The target is a DUF304 domain-containing protein from Zavarzinia: MSFHPLATFSGIKGVPLLALTRNSLNPLLSVEGDQVEIRVFRRLRLGIADLARVTTSRAIGQLVTLVPKAGFRSFSANFADRGEAVRLLCTLDGLGAPLDDKARRLIAGQA

The starting design is a 71-residue minibinder: GPNDEPSIPVEYLYKSGRFVRIPVTRSQFDELMEAEDAPSLIRRIEAAGYRVEAKVDEDGNVEITSIRRIN

Modelled complex:
Amino acid sequence: MSFHPLATFSGIKGVPLLALTRNSLNPLLSVEGDQVEIRVFRRLRLGIADLARVTTSRAIGQLVTLVPKAGFRSFSANFADRGEAVRLLCTLDGLGAPLDDKARRLIAGQA
Amino acid sequence: GPNDEPSIPVEYLYKSGRFVRIPVTRSQFDELMEAEDAPSLIRRIEAAGYRVEAKVDEDGNVEITSIRRIN
């Protein structure tokens, strides 16, 4: 299942709106099986079991942030279409990803 | 040299939907990439020649409310 964010970012855990590295030229986000593939600089694959948290933040668009268990980095995708961010979060939730309260409230509000 | 100039844009996205670019040198960027938490990151942004104002939001995340270059 493929998604079309405006941009993808890498940043630091706990500062969700900071972009240390950004890709707005050819961002990629896809979910296949229990893996999320995201391209910021190069393609990175994260298993659902490797995530400590999935959250969301409002910024220019709707951000979805993947927080791995290991390391200090976070990876985000900015969606112009809020519905696409919700679809991604619903897909991840269905795979057992650890959505936080902000992410759960967002998908619950999409009634 | 060109590696000493602040040419790498780090970006911050304000909740208002406005973003700011924070040019840093390659050396400063490498130090930012080594930050292990929000306070360490903010100190490294400040060491790169910026004044940072921040607060902790309701989720415990750091929200930067102002970044300005110090001249």
């Amino acid at each position: 299942m493929s998604f079309h964010p405006l941009a993808t970012f890498s940043g630091i855990k706990g500062v969700p709106l900071l972009a240390l590295t950004r890709n707005s030229l050819n961002p990629l986000l896809s979910v296949e099986g229990d893996q999320v593939e995201i391209r910021v600089f190069r393609r990175l694959r994260l298993g659902i079991a490797d995530l400590a948290r999935v959250t969301t933040s409002r910024a220019i668009g709707q951000l979805v942030t993947l927080v791995p268990k290991a390391g200090f980095r976070s990876f985000s995708a900015n969606f112009a279409d809020r519905g696409e961010a919700v679809r991604l979060l619903c897909t991840l939730d269905g795979l057992g990803a650890p959505l936080d309260d902000k992410a759960r409230r967002l998908i619950a509000g999409q009634a | 040299g060109p590696n000493d100039e602040p040419s790498i844009p780090v970006e911050y996205l304000y909740k208002s939907g406005r973003f700011v670019r924070i040019p840093v040198t390659r050396s400063q960027f490498d130090e930012l990439m080594e930050a292990e938490d929000a306070p360490s990151l903010i100190r490294r942004i400040e060491a790169a020649g910026y004044r940072v104002e921040a607060k902790v939001d309701e989720d415990g995340n750091v929200e930067i409310t102002s970044i300005r270059r110090i001249n």

The site centres on a largely hydrophobic stretch of the target, where the loop G14, V15, P16 and L17 runs into the strand L18, A19 and L20. Around it lie the target's nonpolar I12, I60 and F72 and its positively charged R22, R73, K102 and R105. Below, target residues are identified as such; all other residues, and all mutations, belong to the binder. All structures and binding effects here are computed predictions, not measurements. Each trial mutates the best design so far, called the incumbent, and is compared with it.

Problem 1. How does the design fare with E11R and L13I, both in strand 1?

Solution. It ranks lower. E11 and L13 form backbone hydrogen bonds with target A19 and L17, respectively, and E11 adds a salt bridge to target R22. The variant has no reliable pose, so its contacts are unknown. Arginine may turn that attraction into repulsion, though the β-branched isoleucine could also disturb the packing L13 makes with target A59 and I60.

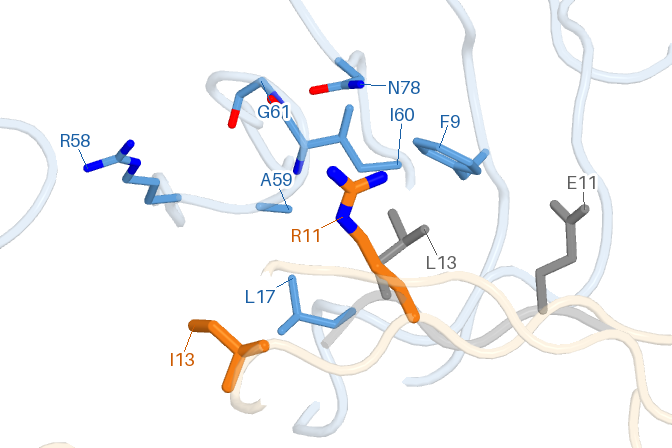
E11R and L13I overlaid on the earlier pose, with old side chains gray, new ones orange and target residues, including L17, A59 and I60, blue. In every panel, a dashed line is a polar contact in that particular model; some don't hold up in repeat predictions, and the text doesn't count them.

Problem 2. What follows from E11Y and G17M in the strands, with L32Q and L41S in the helices?

Solution. Predicted binding is weaker, and the binder's placement is uncertain. L32 rests against target L20, and L41 against target I12, V15 and L18. Polar replacements probably cover these greasy surfaces less well, while tyrosine cannot supply the charge of E11.

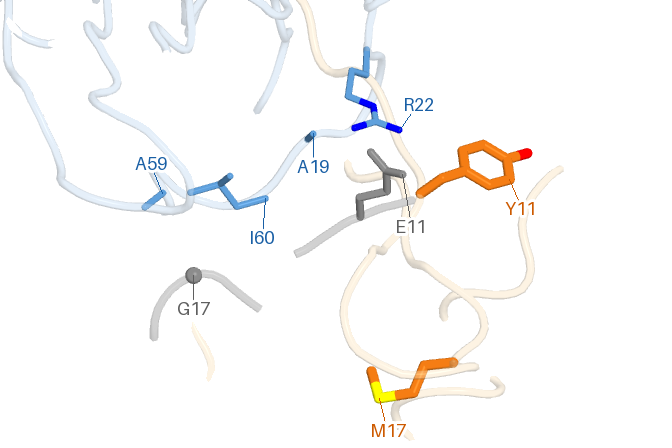
E11Y and G17M on the earlier pose, with target A19, R22, A59 and I60.

Problem 3. What about S27K and L41T in the helices, with V56I and V62A in the strands?

Solution. This variant ranks higher and becomes the incumbent, carrying all four mutations forward. T41 keeps the leucine's contacts with target I12 and V15, perhaps through its methyl group, but loses target L18. A62 retains the hydrogen bond to target G14, which uses only backbone atoms. Positions 27 and 56 make no lasting target contact before or after. These contacts do not explain the gain, and no single mutation can be credited.

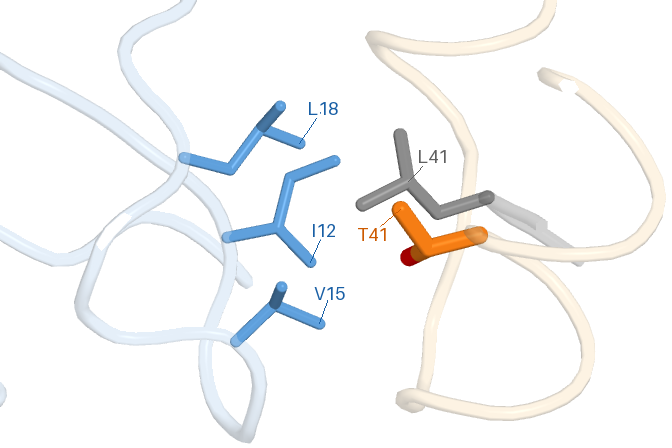
L41T beside target I12, V15 and L18.

Problem 4. Where do V10L and Y12A, both in strand 1, leave the design?

Solution. It ranks far worse, with no dependable model of the complex. V10 lies against target L18 and L20, and Y12 against target L17 and L18. Alanine removes an aromatic ring from this patch, and the longer leucine may fit poorly where valine sits.

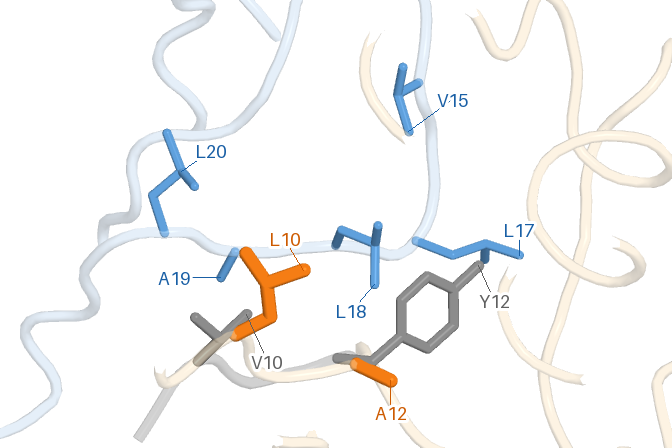
V10L and Y12A with target L17, L18 and L20.

Problem 5. What is the effect of four strand mutations, E11I, Y12V, F19L and A62P?

Solution. Predicted binding is much weaker, and no clear pose emerges. Proline lacks an amide hydrogen and tends to distort strands, so it may break the pairing of A62 with target G14. The other mutations remove the Y12 ring, along with the E11 charge and F19 ring that both meet target R22 in the incumbent.

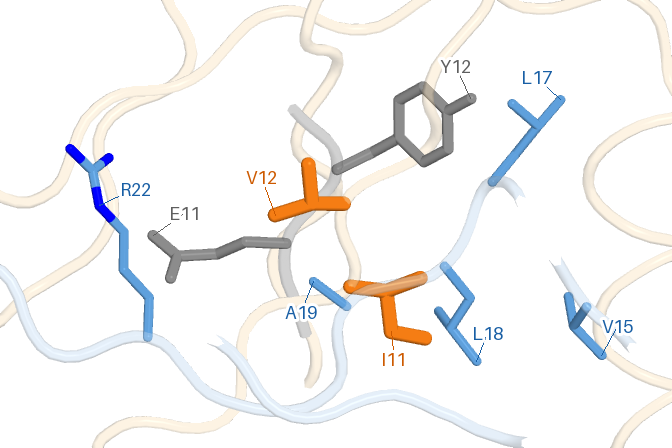
E11I and Y12V with target L17, L18, A19 and R22.

Problem 6. How do L13E in strand 1, F29W in helix 1, and the loop mutations A35V and D59L fare?

Solution. They rank far lower, leaving the pose unresolved. L13E puts a charge where leucine meets target L17, and D59L removes the acid paired with target K102. Tryptophan adds bulk where F29 meets target L20, as does valine where A35 grazes target I12 and F72. Any of these could contribute.

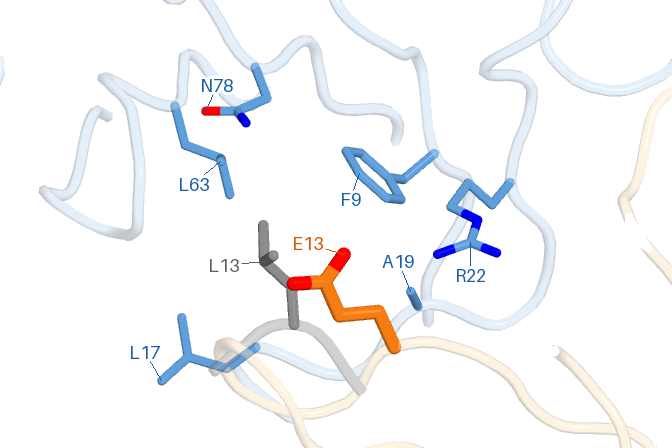
L13E with target F9, L17, L63 and N78.

Problem 7. What happens with G17A in strand 2 and F29E in helix 1?

Solution. The design ranks far worse and cannot be placed reliably. G17 only brushes target I60, whereas F29 sits against target L20. A carboxylate is costly to strip of water beside a leucine, which makes F29E a plausible cause, although the fold may also depend on glycine at 17.

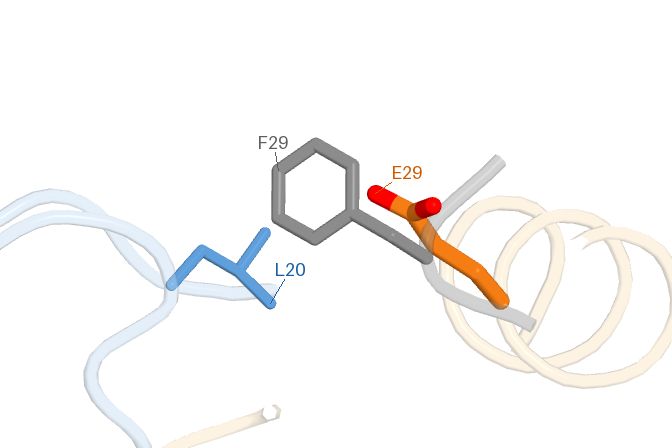
F29E beside target L20.

Problem 8. How does Y12E fare alongside the helix mutations L32R, M33I and A38E?

Solution. Much weaker binding is predicted, without a trustworthy pose. Charges replace Y12, next to target L17 and L18; L32, next to target L20; and A38, at the fringe of target K13, G14 and V15. This mostly nonpolar surface probably accommodates them poorly. M33I also reshapes the side chain that leans on target R73.

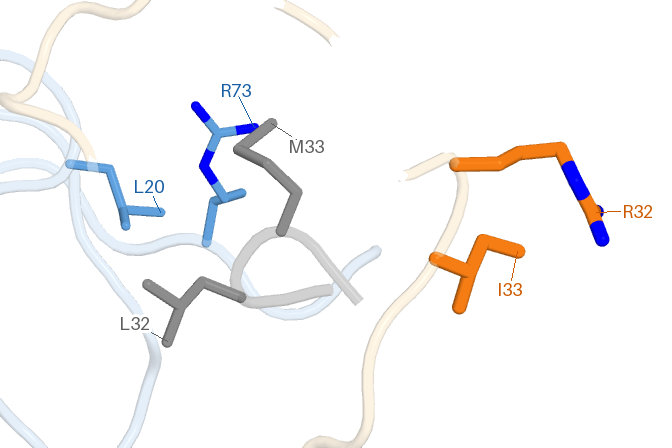
M33I and L32R overlaid on the earlier pose, with target L20 and R73.

Problem 9. What do L13Q and the nearby loop mutation S16G do?

Solution. The pair ranks far lower, and its contacts cannot be assigned. Glutamine is neutral but, like the glutamate tried earlier, polar, so it may be a poor substitute for leucine against target L17. S16 has only a glancing contact with target I60, yet glycine could loosen its loop.

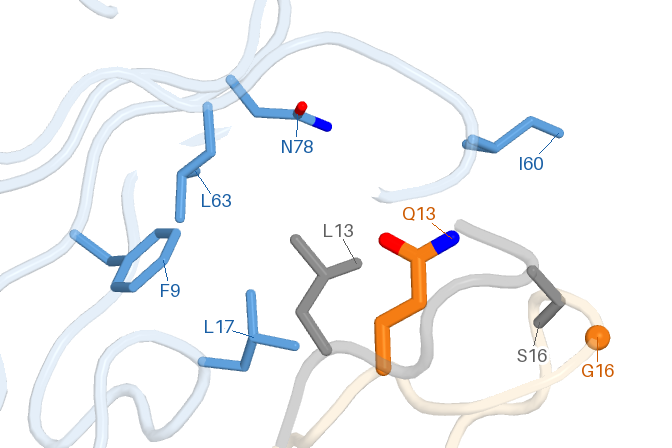
L13Q and S16G on the earlier pose, with target L17, I60 and L63.

Problem 10. Where does the design rank with G17F in strand 2 and A38W in helix 2?

Solution. It ranks far below the incumbent, with no convincing placement. G17 skims target I60, and A38 skims target K13, G14 and V15. Light contact need not mean spare room: large rings here may collide with the target or strain the binder's own fold.

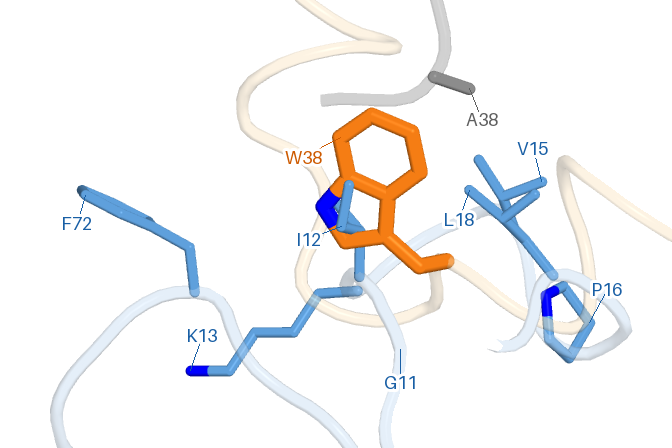
A38W laid onto the earlier pose, with target I12, K13, V15 and F72.

Problem 11. What results from E11L, Y12N and L13N in strand 1, plus A62V in strand 4?

Solution. Predicted binding is far weaker, and the pose is in doubt. Strand 1 has its chemistry inverted: the acid facing target R22 turns nonpolar, while the residues against target L17 and L18 become small amides. That seems a likelier cause than A62V, which restores a starting residue that also bonds to target G14.

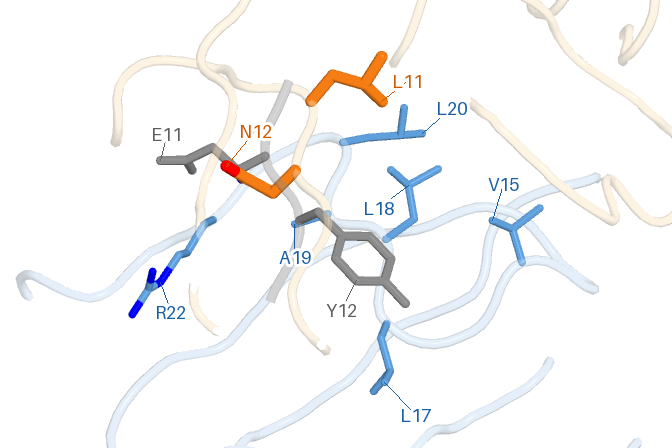
E11L and Y12N with target L17, L18, L20 and R22.

Problem 12. How does F19M in strand 2 fare with the loop mutations A35V, E36Y and E58L?

Solution. The combination ranks much worse and yields no reliable complex. F19M removes the flat ring lying against target R22, a favorable kind of partner for arginine. A35V and E36Y add bulk near target F72, and E58L removes an acid at the edge of target K102 and R105. Their effects cannot be separated.

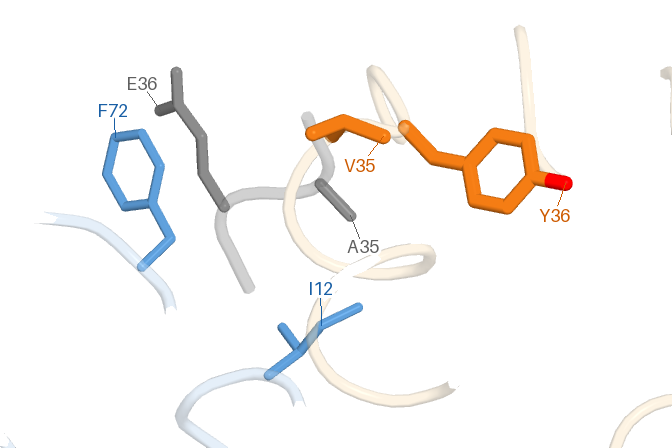
E36Y and A35V on the earlier pose, with target I12 and F72.

Problem 13. What comes of the loop mutations E36K and E58D?

Solution. The variant ranks far lower, its placement unclear. E36 contacts target F72, and lysine might be repelled by the adjacent target R73. E58D keeps its charge but has less reach toward target K102 and R105. The old contacts alone do not account for so large a drop.

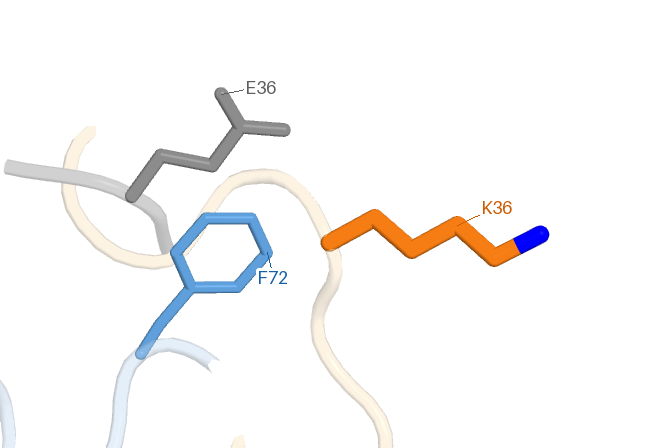
E36K overlaid on the earlier pose, beside target F72.

Problem 14. How does the design respond to Y12E and S16E?

Solution. Its predicted binding is much weaker, with no well-defined pose. Glutamate again replaces the ring beside target L17 and L18, and another acid arrives near target I60. None of those side chains can compensate a charge, which may explain the loss.

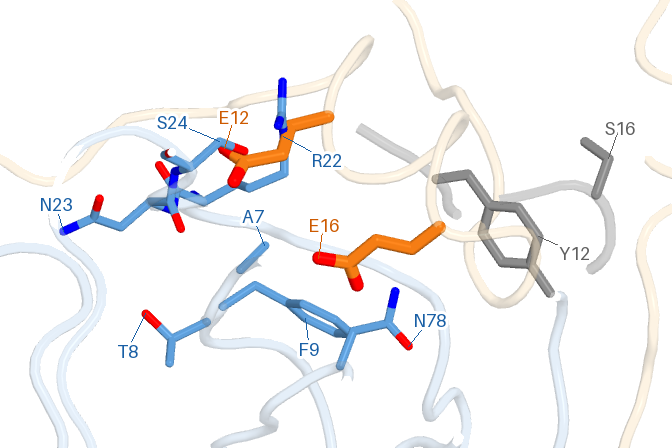
Y12E and S16E on the earlier pose, with target F9, R22 and N78.

Problem 15. What happens when E11I and Y12V are made on their own?

Solution. They rank far worse, again without a dependable pose, so a large loss does not require the F19L or A62P of trial 5. Isoleucine and valine both suit strands, but that apparently cannot make up for losing the salt bridge to target R22, the tyrosine ring, or both.

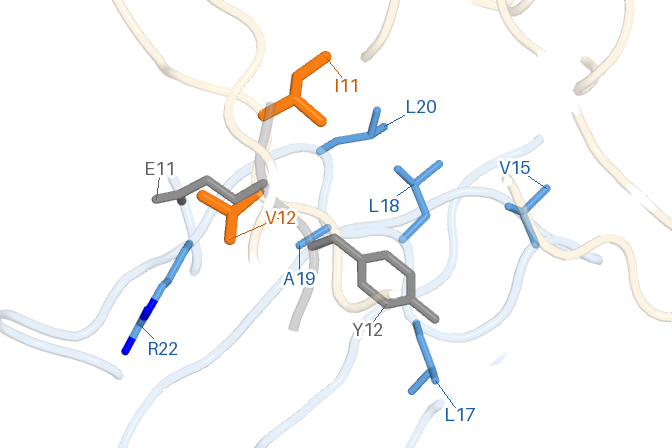
E11I and Y12V with target L17, L18, L20 and R22.

Problem 16. What is the outcome of Y12V, S16D, A35S and T41E?

Solution. The design ranks much lower, and its new contacts are uncertain. T41E brings a charge to target I12 and V15, which leucine and threonine both contact and which probably favor an uncharged partner. But the Y12 ring is also lost, and the light contacts of S16 and A35 may change too.

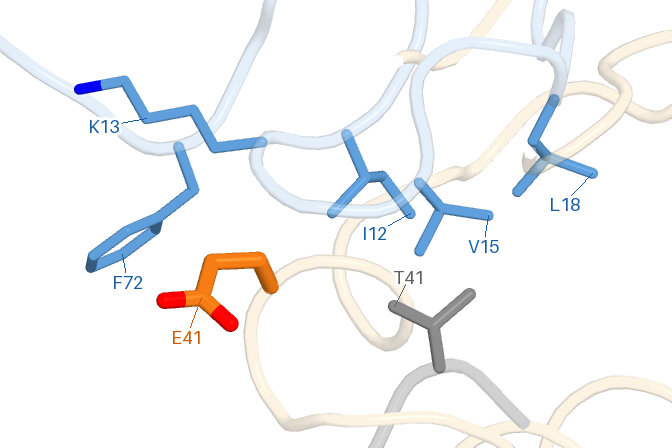
T41E laid onto the earlier pose, with target I12, V15 and L18.

Problem 17. How do Y14H in strand 1 and T65S in strand 4 fare?

Solution. They rank far higher, and both join the incumbent. H14, like the tyrosine, only grazes target A59, and neither residue at 65 steadily touches the target. The changes appear elsewhere: L13 gains target L63, and F19 gains target A7 and A19, while V10 loses target L20 and Y12 loses target L17 and L18. The smaller side chains may let the binder's sheet settle differently, but their own contacts do not explain the gain, and neither mutation is tested alone.

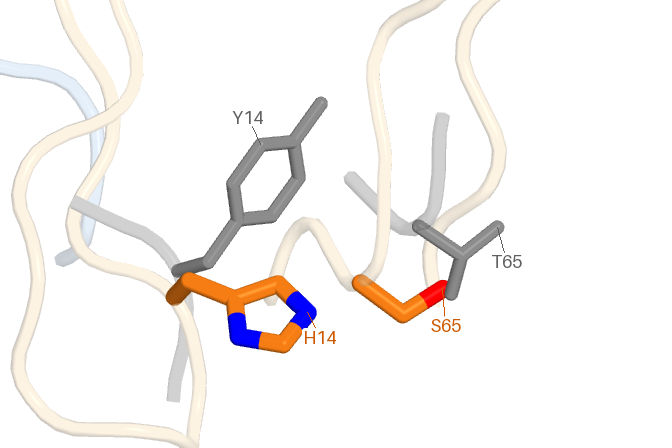
Y14H and T65S, with no target residue close enough to be drawn.

The best design overall ranks far above the start and carries Y14H, S27K, L41T, V56I, V62A and T65S: GPNDEPSIPVEYLHKSGRFVRIPVTRKQFDELMEAEDAPSTIRRIEAAGYRVEAKIDEDGNAEISSIRRIN

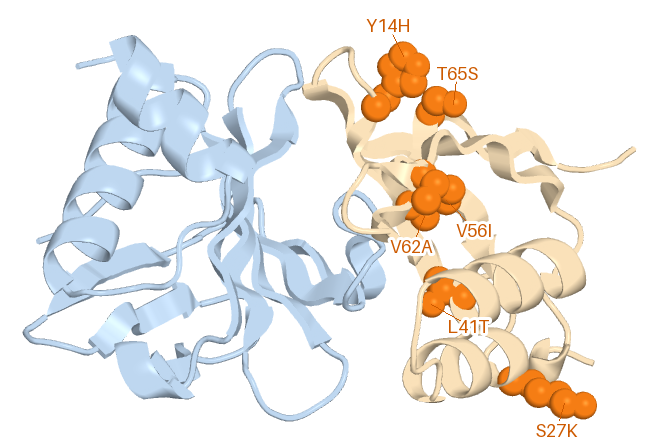
The whole final complex, with the target pale blue, the binder pale orange and side chains that differ from the start as orange spheres.

Against this target, the predictions favor a binder anchored by backbone hydrogen bonds: E11 to target A19, L13 to target L17, K15 to target I60, and A62 to target G14. Around these they favor nonpolar cover, with leucine at 13 against target L17 and L63, and phenylalanines at 19, against target A7, F9, A19 and R22, and at 29, against target L20. V10, I45 and I64 cover target L18, while the uncharged T41 meets target I12 and V15. M33 and E36 lie against target R73 and F72, and glutamates at 11, 58 and 63 pair with target R22, R105 and K102, respectively.

The predictions disfavor variants that lose the acid at 11 or 36, put polar groups at 13, 29 or 32, add charge at 41, enlarge 17 or 38, or place proline at 62. They also favor keeping Y12, perhaps for the binder's own structure, since its target packing is absent from the best design. Every trial combines mutations, so each of these preferences remains an inference.